# Refining a minibinder against the TrmE N-terminal domain

The starting design is a helical minibinder of 85 residues that lays helices 3 and 4 across the strands and adjoining loops of its target, a GTP-binding protein TrmE N-terminal domain-containing protein from Gemmatimonadota. All structures and binding effects here are computed predictions, not measurements.

Target sequence: MLSDPIVALATPPGRSAVAVIRLSGAGAFDVASRCLRPFSRTPPRTARRAHLLHPITAELVDDVLAACFPAPRSYTGQDLVEISTHGGLLVPAEAVAALVAAGTRLAAPGEFTRRAVLNGKLDLVQAEATADLIDAGSPAQRRHALQQLERGLSRRSSSSRR

Starting binder: SALEELEEAHRDLIEALEADPEDTTRIRRALREAMREFAGGPGRAETGRRFFHLELEIVEEFDPDNEDLNEAVYGVVTALVRAEQ

Predicted structure:
Amino acid sequence: MLSDPIVALATPPGRSAVAVIRLSGAGAFDVASRCLRPFSRTPPRTARRAHLLHPITAELVDDVLAACFPAPRSYTGQDLVEISTHGGLLVPAEAVAALVAAGTRLAAPGEFTRRAVLNGKLDLVQAEATADLIDAGSPAQRRHALQQLERGLSRRSSSSRR
Amino acid sequence: SALEELEEAHRDLIEALEADPEDTTRIRRALREAMREFAGGPGRAETGRRFFHLELEIVEEFDPDNEDLNEAVYGVVTALVRAEQ
Repeated sequence: MLSDPIVALATPPGRSAVAVIRLSGAGAFDVASRCLRPFSRTPPRTARRAHLLHPITAELVDDVLAACFPAPRSYTGQDLVEISTHGGLLVPAEAVAALVAAGTRLAAPGEFTRRAVLNGKLDLVQAEATADLIDAGSPAQRRHALQQLERGLSRRSSSSRR
Repeated sequence: SALEELEEAHRDLIEALEADPEDTTRIRRALREAMREFAGGPGRAETGRRFFHLELEIVEEFDPDNEDLNEAVYGVVTALVRAEQ
């Protein structure tokens, strides 16, 4: 369903300083409230500190920063929470698992971008190029996706900048 | 560049801390050191984690309803993520 809450790691997996997890959809703030202590709906583009807990075991996963984006002013056009965790392999995976246990599901590949297109946040050419970059499994696929993205940017530049 | 955006966000956070009625001298000094270490080259995962930890400390130590400060912290963390990539 295009409105159910979805979750995904938005930053590359692996060693990093910070990992960003996105949670979006109808009920996204309810899911967040089951894992984040404290949780409140913040003004957009402001950060609040929270403990991210597993919703069943109450084990601490990490100390995080959370930022809320009520619909429609978010990447997807739906309610969205950005959760910034310490990076690495284990903590971000545990954070995603906790959010799934709280009543969301892993996003399908490109699903955040598809919602963005359907809600008018991205055009179709940009969405196809972005999804192809995400899903590229070879250098040839990556080059093709970059070409599509360049076409979308070129059209956007000539029409939107005057 | 991503690093220039981080430097700008860092300056905004320093200014927000200077406007706070509490004495922020120690945390501002720590932030300047963290920025220098991150910008200075290799090991950005390690130096970036120390930088991120300072952001957590700021949000914990100050009024959670200080929206200007919380917005500045959000800006730094967002820019930090991009600059590491």

At the center, binder F52, L56, V77 and V81 cover a nonpolar patch that includes target V18, V20 and L65. To one side lies target loop R15–A17, and to the other the stretch from target R45 to R49. Replacement positions always refer to the binder.

## Round 1

The replacements are A to L at position 45, R to V at 49, H to N at 53 and E to Q at 84. Binder A45, R49 and E84 meet the target's S16–A17 segment, while binder H53 grazes target H86.

The set is predicted to diminish binding sharply and is dropped. No reliable pose emerges, possibly because hydrogen bonds to the loop's backbone are disturbed.

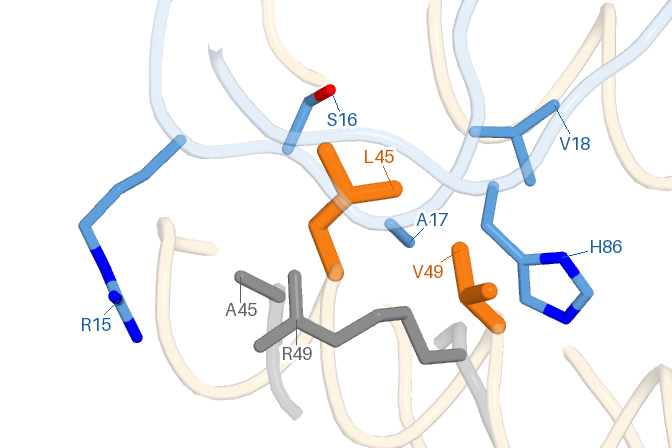
R to V at 49 and A to L at 45 are overlaid on the earlier pose, with old side chains gray, new ones orange and target R15–V18 and H86 blue. In every panel, a dashed line is a polar contact in that particular model; a bond that most other predictions lack is treated as absent in the text.

## Round 2

E to K at position 71 reverses a charge that only brushes target R45 and T46. The swap is predicted to be tolerated, without benefit, and is not kept. The lysine rests on target T46, and small contact gains and losses elsewhere may cancel.

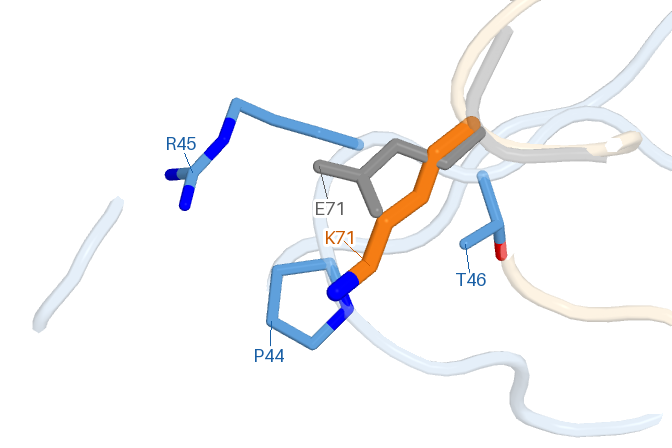
E to K at 71 appears beside target P44, R45 and T46.

## Round 3

This round combines A to G at position 45, V to Y at 59, D to H at 65 and L to V at 80. In that order, the old residues touch target S16, lie against target R48, R49 and L65, form a salt bridge with target R48, and skim target V18.

These replacements are expected to hurt badly, so the starting design stays. The binder cannot be placed with confidence; crowding by tyrosine and loss of the charge pair are plausible causes.

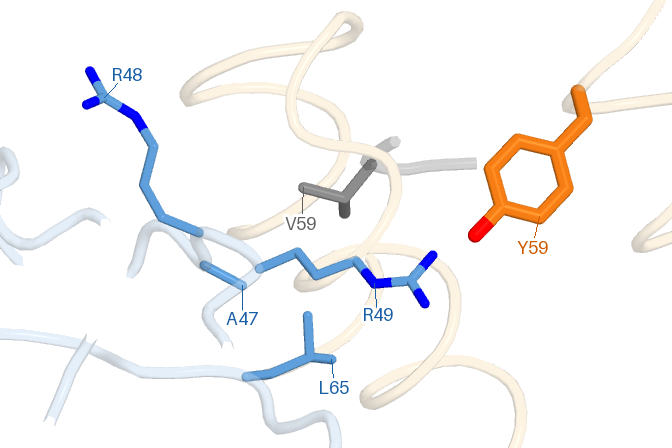
V to Y at 59 is overlaid on the earlier pose near target R48, R49 and L65.

## Round 4

L to Y at position 56 comes with Y to L at 74. Binder L56 nestles against target R49 and D63–L65. Binder Y74 contacts target R45, T46, A67 and F69 and hydrogen-bonds to target E82.

The pair is predicted to be severely damaging and is discarded. No dependable pose remains. Tyrosine may be too bulky at 56, and leucine at 74 has no hydroxyl to offer.

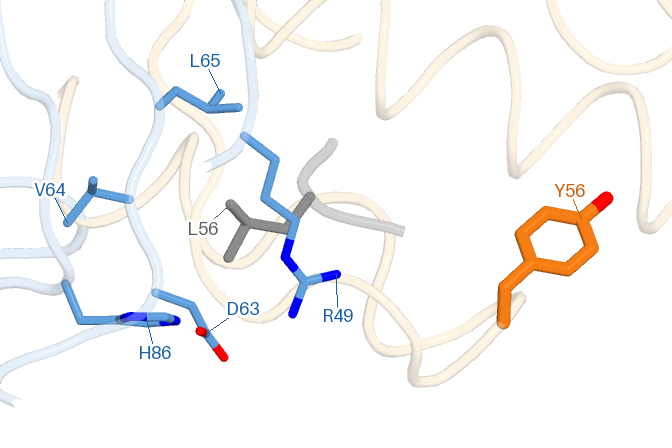
L to Y at 56 is superimposed on the earlier pose by target R49 and D63–L65.

## Round 5

R to V at position 49 returns alone. This binder arginine touches target A17 and hydrogen-bonds to the backbone of target S16, but sits near the like charge of target R15.

Valine is predicted to diminish binding greatly, and arginine stays. The pose becomes uncertain, suggesting that a long polar side chain is worth more here than relief from repulsion. This replacement could by itself account for round 1.

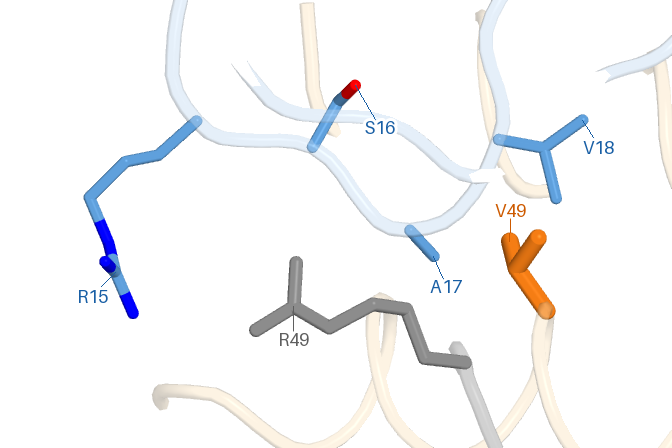
R to V at 49 is overlaid on the earlier pose beside target R15–V18.

## Round 6

The replacements are N to Q at position 70 and E to Q at 84. Binder N70 shares a backbone hydrogen bond with target A47. Binder E84 touches target S16 and A17, bonding to the latter's backbone.

Together they are expected to help, and this becomes the best design so far. Binder Q70 keeps its bond and reaches target T46, while binder Q84 bonds to the backbone of both target A17 and V18. An amide can donate as well as accept hydrogen bonds, which may suit exposed backbone, though neither replacement is tested alone.

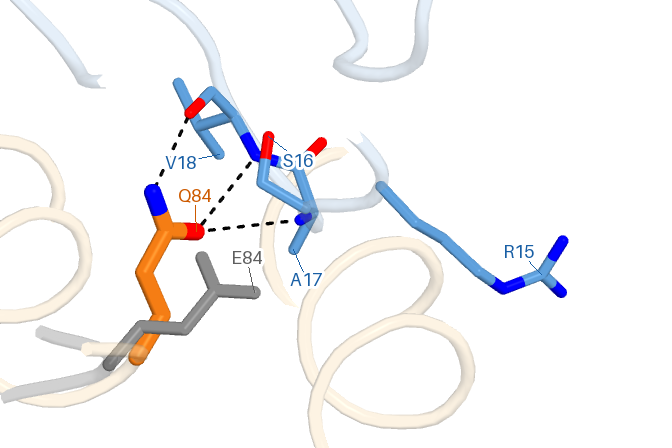
E to Q at 84 is shown with target S16, A17 and V18.

## Round 7

V to L at position 59 lengthens a side chain lying against target R48, R49 and L65. Leucine is predicted to boost binding and is carried forward.

Of those partners it retains only target R49. Binder V73 gains target L65, but binder Q70 loses its backbone bond and binder Y74 loses target F69. The contacts do not explain the gain; leucine's greater preference for helices might.

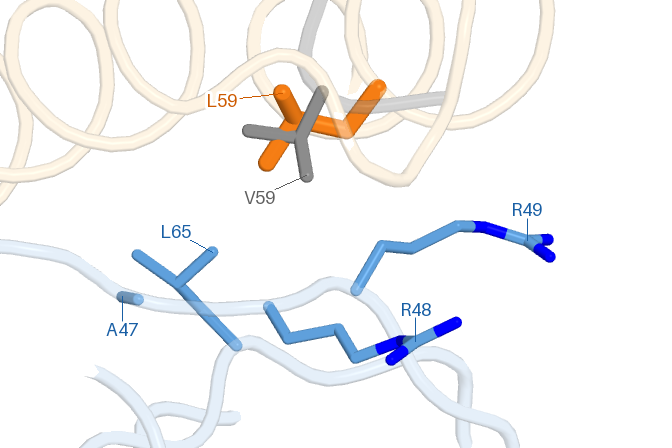
V to L at 59 sits among target A47–R49 and L65.

## Round 8

Next come L to T at position 59 and Q to A at 84, where the old residues touch target R49 and bond to the target's A17–V18 backbone, respectively.

The combination is expected to hurt greatly and is set aside. No trustworthy pose is found. Alanine cannot make side-chain hydrogen bonds and threonine favors helices less, so either could contribute.

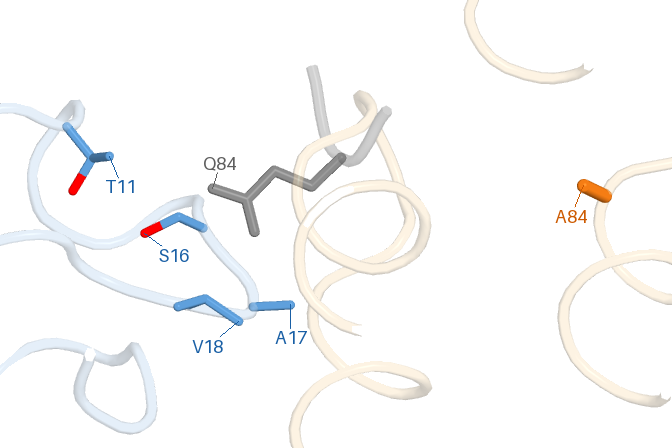
Q to A at 84 is laid onto the earlier pose near target S16–V18.

## Round 9

The replacements are E to Q at position 60, E to W at 71, Y to N at 74 and Q to V at 84. The glutamates currently form salt bridges with target R49 and R45, respectively. The tyrosine bonds to target E82, and the glutamine to target A17 and V18.

This set is predicted to be highly damaging and is not adopted. All those polar links disappear, although binder N74 finds the backbone of target R45. The accumulated losses probably outweigh that bond.

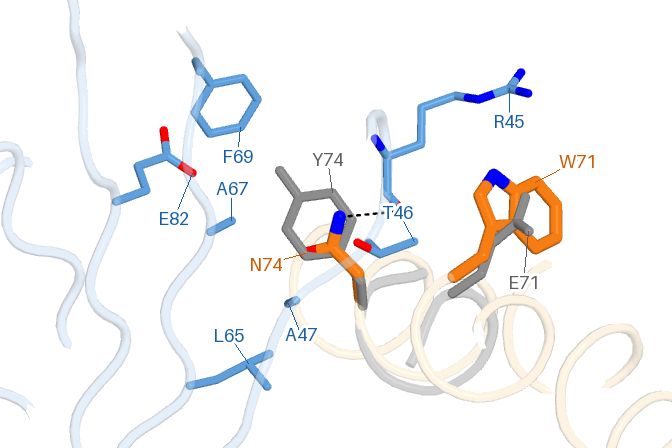
Y to N at 74 and E to W at 71 appear with target R45–A47, F69 and E82.

## Round 10

This round makes A to V at position 45, H to D at 53, E to L at 55 and E to R at 71. Binder A45 skims target R15–A17, binder H53 bonds to target H86, binder E55 has no steady partner, and binder E71 pairs with target R45.

The group is predicted to be advantageous, giving a new best design so far. Binder V45 settles against target R15 and S16, and binder L55 reaches target L65. The aspartate keeps the bond to target H86, and the new arginine touches target T46. Added nonpolar contact may outweigh the lost salt bridge and binder R49's release of the loop, but no single replacement can be credited.

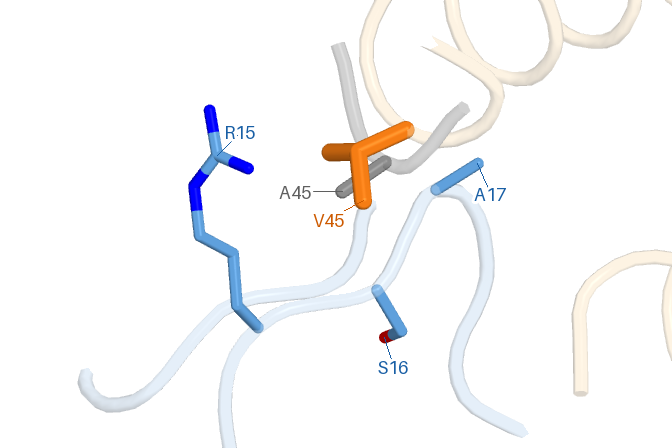
A to V at 45 faces target R15, S16 and A17.

## Round 11

L to P at position 55 alters the residue that now covers target L65. Proline is expected to hurt severely, so leucine stays. It hardly reaches target L65 and, lacking a backbone NH, probably disrupts helix 3.

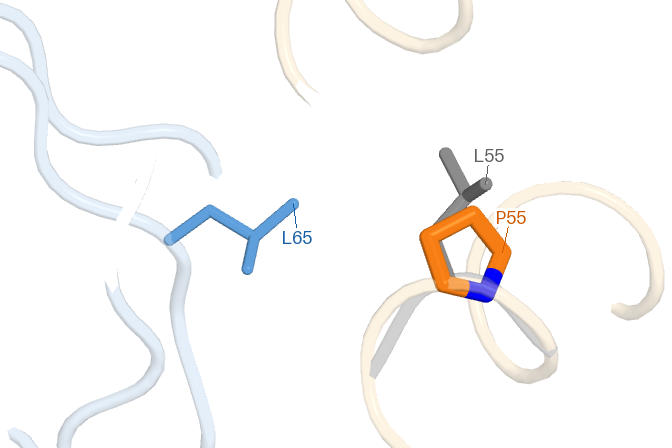
L to P at 55 is shown beside target L65.

## Round 12

The replacements are F to N at position 52, D to N at 53, L to Q at 56 and Q to H at 84. Binder F52 spans target V18, L65 and S84–H86, and binder L56 covers target R49 and D63–L65. The other two bond to target H86 and A17–V18.

The variant is predicted to diminish binding and is dropped. Binder N52 retains only target V18, while the others keep many of their contacts. Loss of the aromatic ring is a likely contributor.

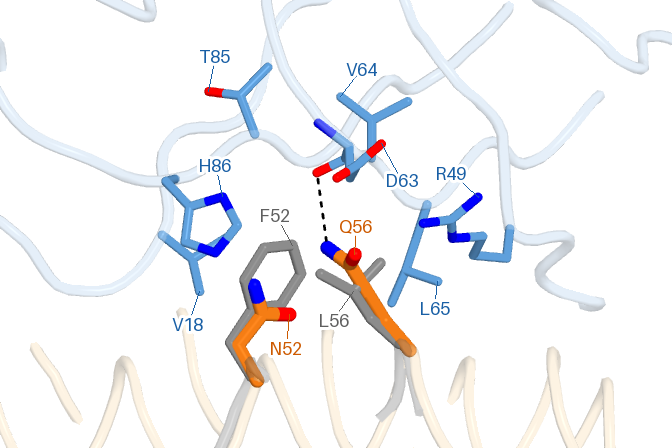
L to Q at 56 and F to N at 52 appear with target V18, D63–L65 and H86.

## Round 13

E to R at position 67 accompanies R to A at 71. The glutamate grazes target P43 and T46, and the old arginine rests on target T46.

Predicted binding is essentially unchanged, and neither is kept. Binder R67 gains target P43 as binder A71 nearly loses contact, suggesting that this edge contributes little.

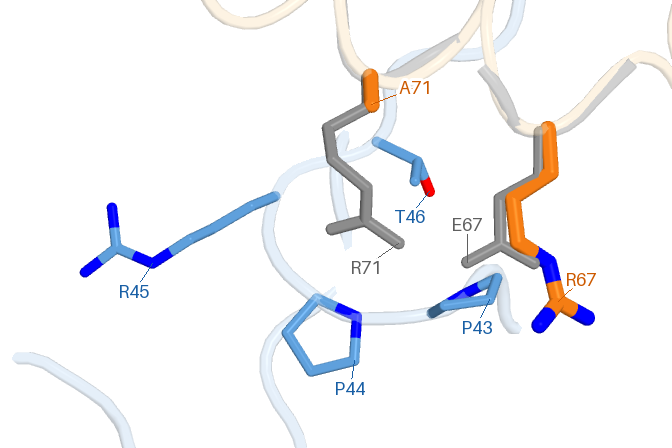
E to R at 67 and R to A at 71 lie along target P43–T46.

## Round 14

Q to H at position 70 changes a residue that touches target T46 and R48 and again shares a backbone bond with target A47. Histidine is expected to neither help nor hurt, so glutamine remains. It preserves those contacts and adds a bond to the backbone of target A47, which may merely replace one to water.

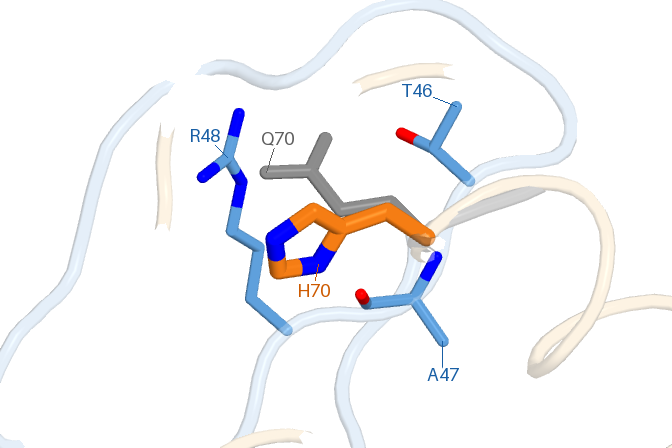
Q to H at 70 is drawn with target T46, A47 and R48.

## Round 15

This variant has A to E at position 30, V to D at 45, L to Q at 59 and P to D at 64. In order, the old residues have no steady partner, touch target R15 and S16, touch target A47 and R48, and brush target R48.

The set is predicted to be tolerated, with no gain, and is not retained. Binder D45 forms a salt bridge with target R15 and binder Q59 bonds to the backbone of target A47; the others make no lasting contact. Polar gains may balance lost nonpolar packing.

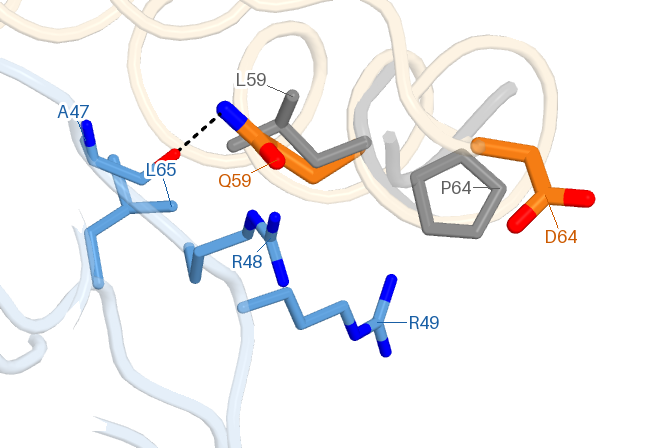
L to Q at 59 and P to D at 64 appear with target A47–R49 and L65.

## Round 16

The replacements are R to K at position 49, L to R at 55, L to I at 59 and Y to L at 74. Their existing target partners are, respectively, H86; L65; A47 and R48; and R45–A47, A67, F69 and E82.

A large drop in binding is predicted, and the variant is discarded. Binder R55 leaves target L65, binder L74 loses target F69 and E82, and the lysine and isoleucine shift to target A17 and R49. The losses at 55 and 74 seem the likeliest causes.

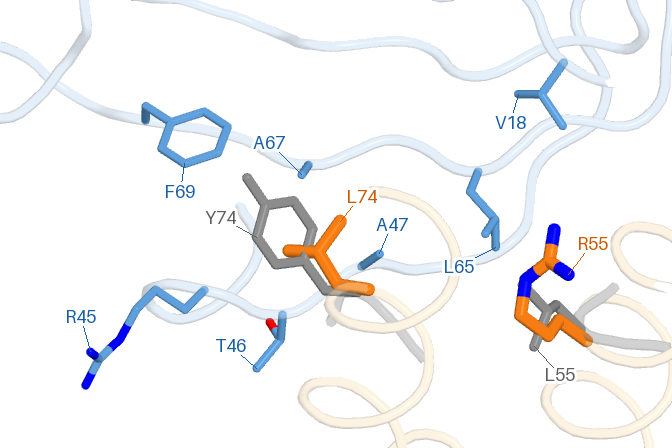
Y to L at 74 and L to R at 55 are shown with target R45–A47, L65, A67 and F69.

## Round 17

E to Y at position 57 joins Q to D at 70. The glutamate only skims target R49, whereas the glutamine engages target T46–R48.

The pair is expected to hurt substantially and is dropped. Binder Y57 remains marginal, and binder D70 gains a salt bridge with target R48, while binder L59 loses target A47. These contacts hardly explain so large an effect; aspartate may destabilize helix 4.

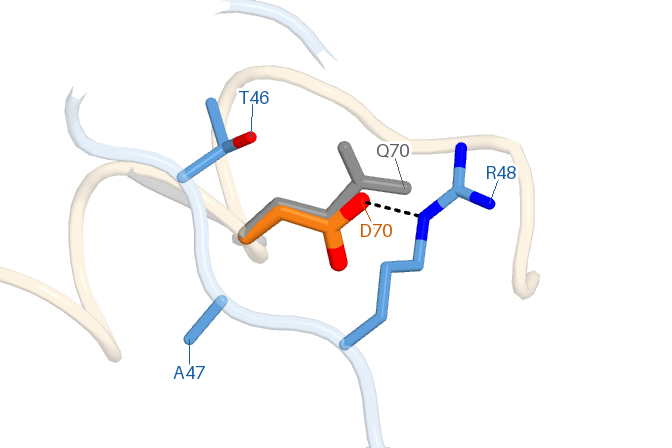
Q to D at 70 sits beside target T46, A47 and R48.

## Round 18

D to E at position 53 and E to D at 57 alter the lengths of two acids, one bonded to target H86 and the other grazing target R49. The exchange is predicted to be neutral and is not kept. Binder E53 adds packing against target H86 and binder D57 forms a salt bridge with target R49, perhaps too exposed to water to matter.

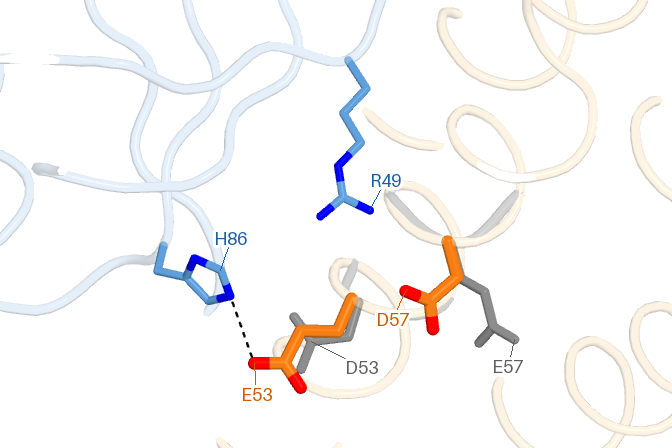
D to E at 53 and E to D at 57 appear with target H86 and R49.

## The resulting design and the target's preferences

The best design overall comes from round 10 and is predicted to bind far better than the start, with a confidently modeled interface. Its new residues are V45, D53, L55, L59, Q70, R71 and Q84.

Final binder: SALEELEEAHRDLIEALEADPEDTTRIRRALREAMREFAGGPGRVETGRRFFDLLLEILEEFDPDNEDLQRAVYGVVTALVRAQQ

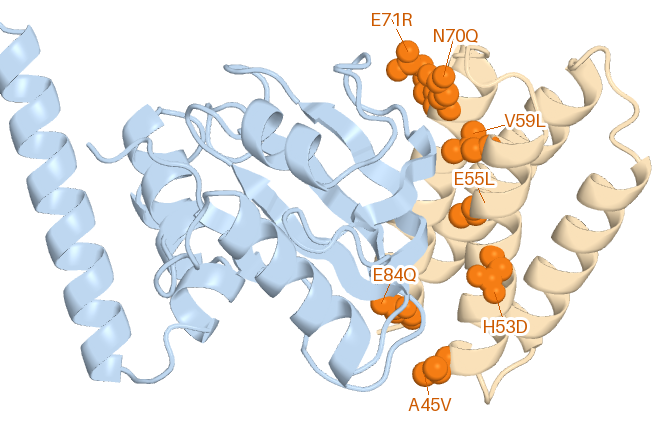
The final complex shows the target in pale blue and the binder in pale orange, with replaced side chains as orange spheres.

The predictions favor a nonpolar center, with binder F52, L55, L56, V77 and V81 over the target's strands and leucine rather than valine at 59. Around it they favor hydrogen-bonding groups: binder Y74 toward target E82, binder Q84 toward the target's A17–V18 backbone, and binder E60 paired with target R49. Most of this evidence comes from grouped replacements or contacts alone, though the preference for arginine over valine at binder position 49 is tested directly.

Binder positions 67 and 71 appear permissive, and 70 accepts glutamine or histidine. The predictions argue against proline within helix 3, shrinking the aromatics at 52 and 74, and probably tyrosine at 56 or 59. An extra salt bridge at the rim does not reliably improve predicted binding.